The target is a bacterial protein containing a winged helix-turn-helix domain, a fold commonly used to bind DNA. The site in question is mostly helical, with neighboring loops and a little strand, and the binder is a 74-residue miniprotein. Nothing here comes from an experiment: the structures are computed, and each effect on binding is read from a computational score of the interface.

Target sequence: PRPSEDEKEIIRIGQLEVNQLEHKVSVGGSEVVLTLKEYELLRKFLQHPGIVFSRDKLLNDIWGYEFSGETRTVDVHIRTLRQKLGEAGELIETIRGVGYRMAAVK

Starting binder sequence: QSEEEIFEIFKFVVEQAKYYLSSDEDLSDNEEFQNVAVKLADLAQRYKNSEKFIDYLKKNLNERQLRFVKALAQ

Structure prediction before any mutation:
Amino acid sequence: PRPSEDEKEIIRIGQLEVNQLEHKVSVGGSEVVLTLKEYELLRKFLQHPGIVFSRDKLLNDIWGYEFSGETRTVDVHIRTLRQKLGEAGELIETIRGVGYRMAAVK
Amino acid sequence: QSEEEIFEIFKFVVEQAKYYLSSDEDLSDNEEFQNVAVKLADLAQRYKNSEKFIDYLKKNLNERQLRFVKALAQ
Repeated sequence: PRPSEDEKEIIRIGQLEVNQLEHKVSVGGSEVVLTLKEYELLRKFLQHPGIVFSRDKLLNDIWGYEFSGETRTVDVHIRTLRQKLGEAGELIETIRGVGYRMAAVK
Repeated sequence: QSEEEIFEIFKFVVEQAKYYLSSDEDLSDNEEFQNVAVKLADLAQRYKNSEKFIDYLKKNLNERQLRFVKALAQ
């Protein structure tokens, strides 16, 4: 497959579905409205299943260096993202003392 | 539901968050802080363009706390 086909328009993991062109997220067929930062977090996780990202890494990659030192906002966004994803939120795993990751699926 | 009532709730939530934000400790497992922070995020996002809400934050939070709330509003 070509790189464009590897950049899938729609990513599915369990009941979670993300349409990257439309910036639409759904769980079990029902649309979930995310803020821009919640969406960017989710997309970063989906692009790197199984990879643990530190809070500093997530803050810098998603919010930018101007927010350095305020990593606790990452924790809050993970919580709101998990809440909005419902049962699919369990796919986002907390690795205590290290950061967060999307569970790898087979 | 009036903006005045919401503003009083906002001020209360900000003061609760300030209590926790006075230190650098890891609060990811602190359920009380997380619940307060989720409420703050909702209000900050809805009122991010309100001069009244912004002015309160600027007068009552230090620079680091302001960065925290600003990041929550995004």

On the target, one helix presents Arg72, Thr73, Asp75, Val76, His77, Arg79 and Thr80. Beside it lie Trp63 and a loop carrying Phe67 and Glu70. The starting binder meets this surface mainly with its second helix, near target Val76 and Arg79, and its fourth, near target Trp63, Phe67 and Thr73.

The first trial makes two substitutions in the binder's second helix, p.Leu43Ile and p.Ala44Leu, where neither original residue has a steady contact with the target. Computed binding goes down sharply. The complex can no longer be modelled with confidence, so contacts offer no explanation. A branched or bulkier side chain may disturb the binder's own core, but that is a guess.

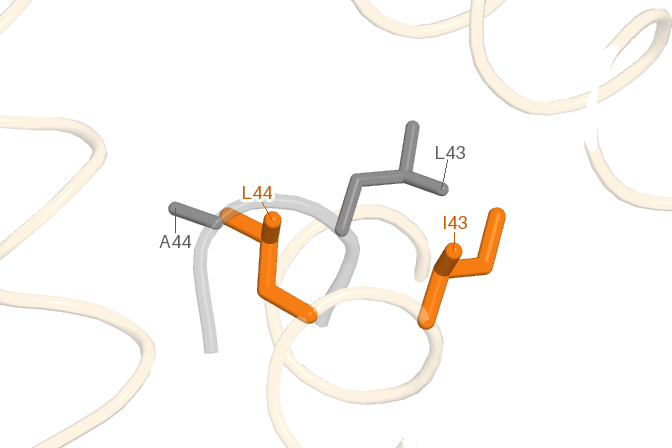
The p.Leu43Ile and p.Ala44Leu substitutions, with old side chains in gray and new ones in orange; target residues, blue in these close-ups, are too distant to appear here. Throughout, dashed lines are the polar contacts of just the one model drawn; some don't hold up in repeat predictions, and the text doesn't count them.

Trial 2 is p.Ala41Leu, on the same helix, where the alanine only grazes target Val76. The design is far superior by the score and becomes the best design so far. Leu41 rests against target His77. Elsewhere, binder Gln45 meets target Thr35, and binder Arg67 hydrogen-bonds to the backbone of target Glu66 and Ser68. Leucine probably fills space that a methyl group leaves empty, letting the surrounding interface settle.

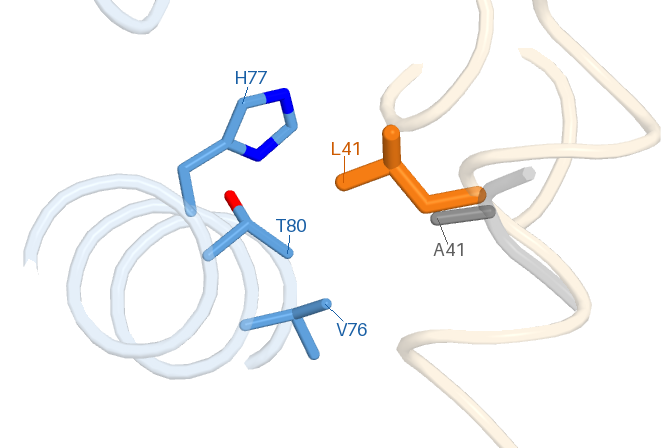
The p.Ala41Leu substitution beside target Val76, His77 and Thr80.

Trial 3 combines p.Asp29Glu, at a loop residue with no regular target partner, and p.Gln34Leu, at a second-helix residue lying against target Arg79. Computed binding goes up, and both are carried forward alongside Leu41. Glu29 forms a salt bridge with target Arg96, plausibly thanks to its extra methylene, while Leu34 covers target Asp75 and Val76. Either the ion pair or the added nonpolar contact could account for the gain.

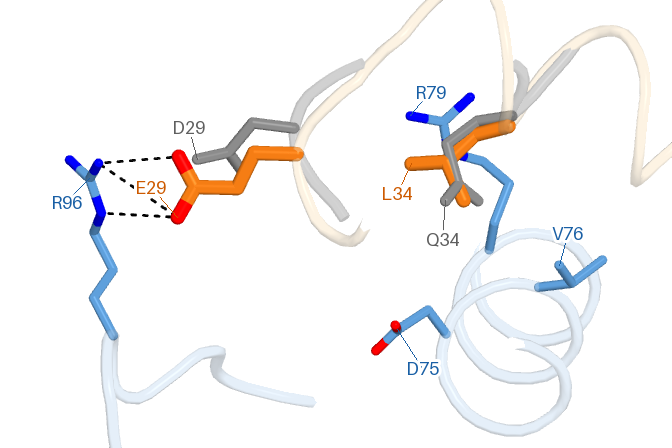
The p.Gln34Leu and p.Asp29Glu substitutions with target Asp75, Val76, Arg79 and Arg96.

In trial 4, p.Glu29Trp replaces the glutamate paired with target Arg96, and p.Ala37Ile replaces a second-helix alanine that sits on target Val76. The pair is predicted to be very harmful, and no reliable bound arrangement emerges. Tryptophan cannot make the salt bridge, and isoleucine may be too bulky for its spot, but their effects cannot be separated.

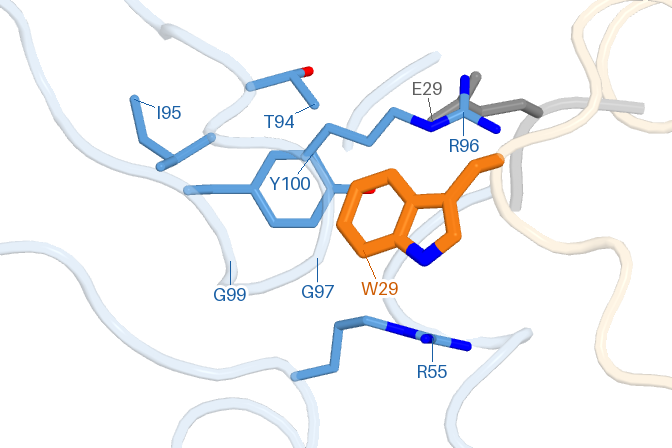
The p.Glu29Trp substitution near target Arg55, Arg96 and Tyr100.

Trial 5 moves to the fourth helix with p.Ala71Gly. This alanine nestles against target Phe67 and Thr73, and its backbone hydrogen-bonds to target Trp63. By the score, the result is inferior to the best design so far. Glycine keeps the hydrogen bond but loses both packing contacts, suggesting that the methyl group does useful work in this design. Glycine also tends to make a helix less stable.

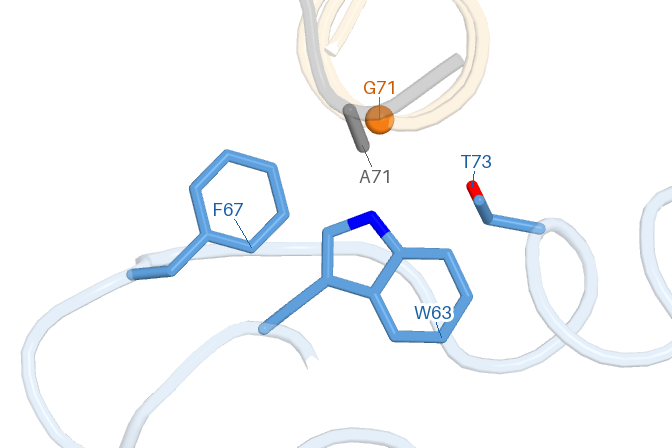
The p.Ala71Gly substitution with target Trp63, Phe67 and Thr73.

Trial 6 changes the same alanine with p.Ala71Ile and adds p.Leu21Lys in the first helix, where leucine just brushes target Arg72. Computed binding falls steeply. Ile71 touches target Trp63, Phe67, Glu70 and Thr73, but the hydrogen bond to Trp63 is gone, and Lys21 finds no steady partner. Binder Ser23 and Glu25 also lose their backbone hydrogen bonds to target Arg72. Isoleucine may wedge the helix away, or lysine may be unwelcome near an arginine.

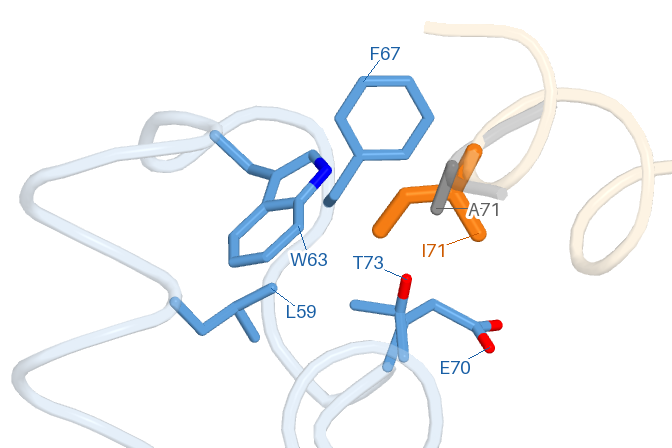
The p.Ala71Ile substitution among target Leu59, Trp63, Phe67, Glu70 and Thr73.

Trial 7 pairs p.Leu21Gln, at that light contact with target Arg72, with p.Leu34Asp, at the leucine covering target Asp75 and Val76. The score rates this design far inferior. Gln21 still skims Arg72, while Asp34 trades the leucine's contacts for packing and a salt bridge with target Arg79. Uncovering Val76 and placing a negative charge near Asp75 may cost more than the ion pair returns, though the substitution at 21 could contribute.

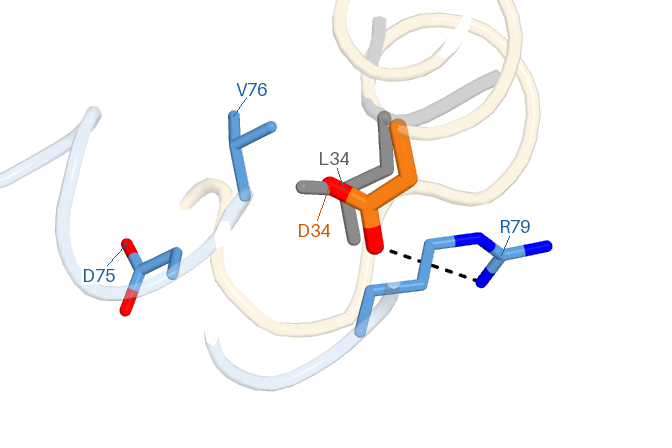
The p.Leu34Asp substitution with target Asp75, Val76 and Arg79.

Trial 8 makes p.Phe33Tyr and p.Leu34Gln in the second helix. The phenylalanine lies against target Arg72 and Val76, and the leucine against Asp75 and Val76. Together the substitutions are predicted to be harmful. Tyr33 holds no steady target contact, and Gln34 returns to target Arg79, as in the starting binder. Both positions thus let go of Val76, which suggests that nonpolar side chains suit this patch better.

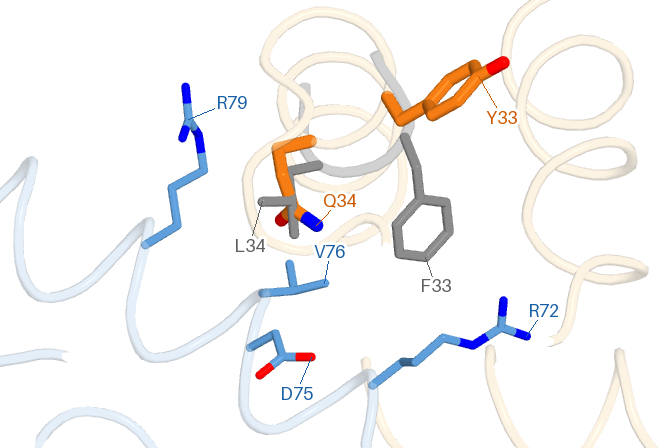
The p.Leu34Gln and p.Phe33Tyr substitutions with target Arg72, Asp75, Val76 and Arg79.

Trial 9 is p.Glu63Pro, at a fourth-helix glutamate that makes no lasting contact with the target. Computed binding stays about level, and the substitution is not kept. Pro63 has no steady partner either. Proline often breaks helices, but this position lies near the start of one, where it is more easily accommodated.

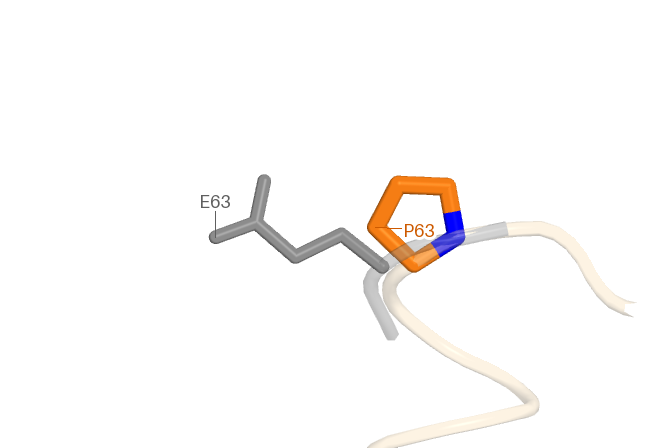
The p.Glu63Pro substitution, with no target residue near enough to be drawn.

Trial 10 brings in p.Phe33His and p.Ala37Tyr. Both original residues touch target Val76, and the phenylalanine also meets Arg72. Computed binding goes down by a wide margin. His33 loses the phenylalanine's contacts, while Tyr37 stays on Val76 and hydrogen-bonds to Arg72. That new bond evidently does not make up for the rest, perhaps the loss of nonpolar surface at 33 or crowding at 37.

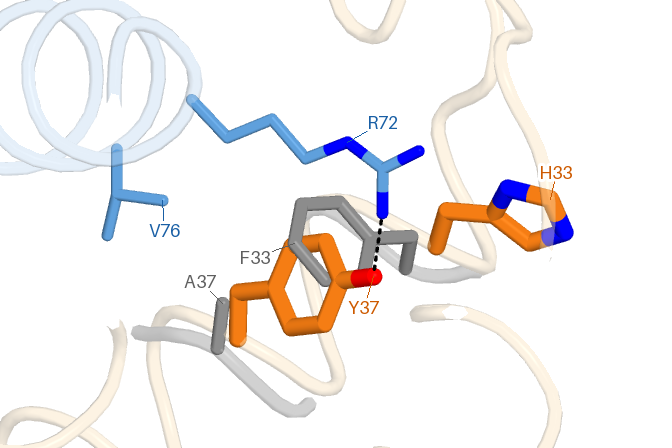
The p.Ala37Tyr and p.Phe33His substitutions beside target Arg72 and Val76.

Trial 11 joins p.Arg64Lys, at a fourth-helix arginine now only in glancing contact with target Glu70, to p.Ala71Gly, at the alanine touching target Trp63, Phe67 and Thr73. The design is inferior by the score. Lys64 leans on Glu70 but sits near the like charge of target Arg72, and Gly71 again retains only its hydrogen bond. Since glycine alone lowers predicted binding in this same design, it may be enough to explain the result.

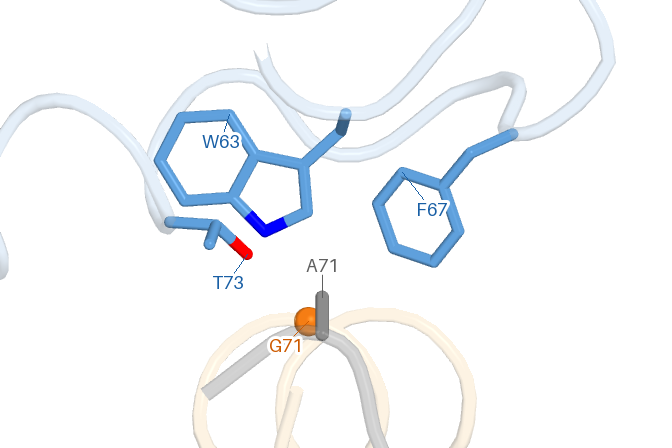
The p.Ala71Gly substitution, here made with p.Arg64Lys, facing target Trp63, Phe67 and Thr73.

In trial 12, p.Asp24Phe alters a loop residue at the fringe of target Arg72, and p.Glu31Asp shortens a second-helix residue salt-bridged to target Arg79. The combination is predicted to be harmful. Asp31 keeps the salt bridge, Phe24 finds no steady partner, and binder Phe68 slips off target Thr73. These contacts do not clearly explain the drop, although aspartate is generally less favorable in a helix than glutamate.

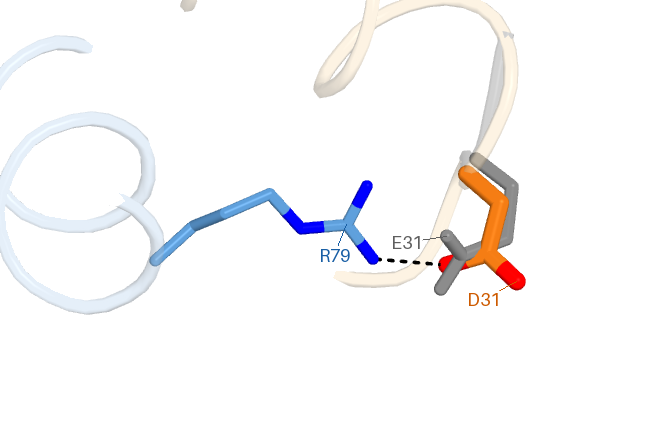
The p.Glu31Asp substitution next to target Arg79.

Trial 13 tests p.Lys70Met, at a fourth-helix lysine resting on target Phe67. The substitution is predicted to be harmless but no real help, and it is left behind. Met70 makes only faint contact with Phe67, and nearby contacts are both gained and lost. This position seems to contribute little.

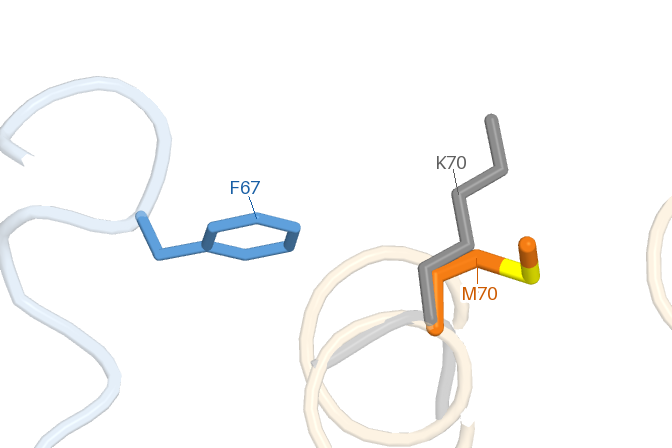
The p.Lys70Met substitution near target Phe67.

Trial 14 is p.Ala37Asp, at the alanine sitting on target Val76. Computed binding drops heavily. Asp37 still touches Val76 and forms a salt bridge with target Arg79, but binder Glu31 and Asn35 lose their bonds to that arginine, and binder Leu34 comes off Val76. The aspartate appears to displace existing partners while putting a charge against a nonpolar surface. Isoleucine and tyrosine at 37 also belong to much poorer designs, so limited room may be a common cause, though only aspartate is tested alone.

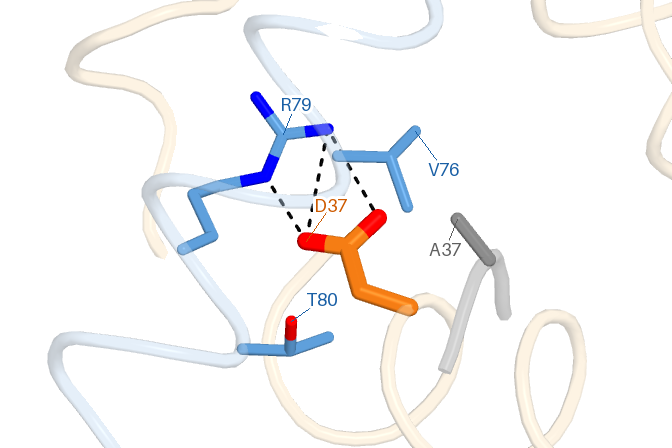
The p.Ala37Asp substitution with target Val76, Arg79 and Thr80, the old binder being overlaid on the new pose.

Trial 15 combines p.Val13Leu, at a first-helix residue with no steady target contact, and p.Arg67Leu in the fourth helix. The arginine lies along target Glu70, forms a salt bridge with it and hydrogen-bonds to the backbone of target Ser68. Computed binding goes up, making this the best design so far. Leu67 settles against target Phe67 and Glu70, and binder Arg64 gains a hydrogen bond to the backbone of target Gly69. Nonpolar packing may be worth more here than exposed polar bonds. Leu13 remains away from the target, but it could help through the binder's fold.

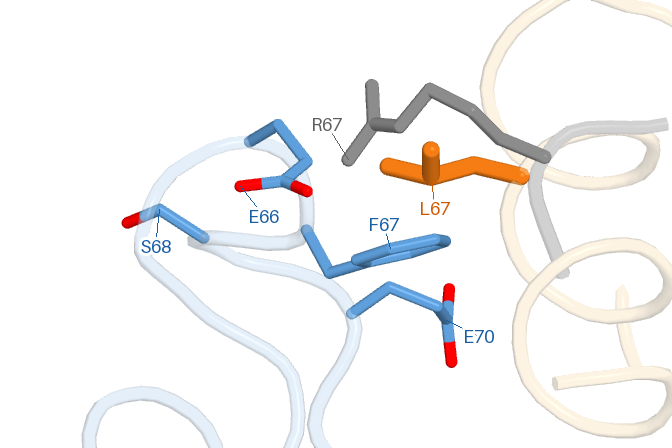
The p.Arg67Leu substitution with target Glu66, Phe67, Ser68 and Glu70.

Trial 16 applies p.Gln16Arg, at a first-helix residue without a steady target partner, and p.Ala71Gly, at the alanine against target Trp63, Phe67 and Thr73. The score is essentially unchanged, and neither is kept. Arg16 stays out of the interface, and Gly71 once more preserves just the hydrogen bond. Binder Lys70 regains contact with target Phe67, which Leu67 now also covers, so the methyl group may matter less here. Alternatively, Arg16 may offset its loss.

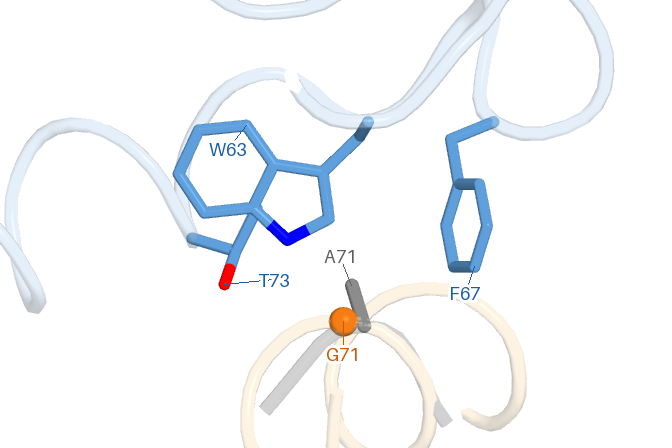
The p.Ala71Gly substitution, here made with p.Gln16Arg, beside target Trp63, Phe67 and Thr73.

The overall best design comes from trial 15 and carries p.Val13Leu, p.Asp29Glu, p.Gln34Leu, p.Ala41Leu and p.Arg67Leu. Its interface is modelled with confidence, and its predicted binding is far better than that of the starting binder.

Final binder sequence: QSEEEIFEIFKFLVEQAKYYLSSDEDLSENEEFLNVAVKLLDLAQRYKNSEKFIDYLKKNLNERQLLFVKALAQ

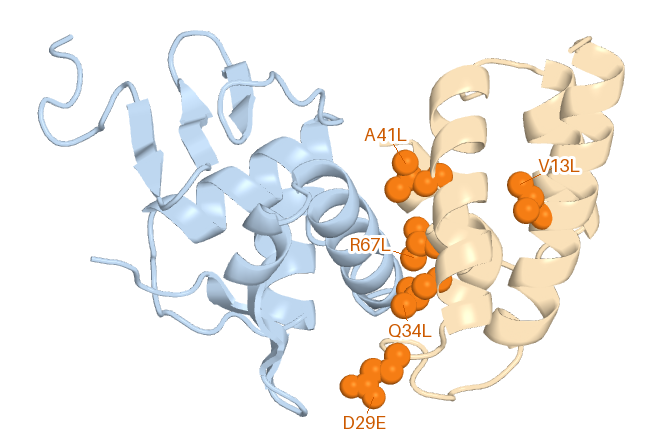
The final complex, with the target in pale blue, the binder in pale orange and the side chains that differ from the start as orange spheres.

For this target, the predictions favor nonpolar cover over Val76 and its neighbors, supplied by binder Phe33, Leu34, Val38, Phe68 and Leu72. Binder Leu41, against target His77, is the one substitution shown to give a large computed gain by itself. Leucine at binder position 67, against target Phe67, is also favored, though it shares the credit with Leu13. Two close contacts appear to suit alanine: binder position 37 on target Val76, and position 71, which packs against target Phe67 and Thr73 while its backbone bonds to Trp63.

Around that core, the favored design places polar partners by the target's arginines: binder Glu31 and Asn35 at Arg79, Glu29 at Arg96 and Asp26 at Arg55. The predictions argue against bulk or charge at binder position 37, more polar residues at 33 and 34, and isoleucine at 71, with the caution that most of these are tested in pairs. They also discourage extra salt bridges to target Arg79 that come at the expense of packing on Val76.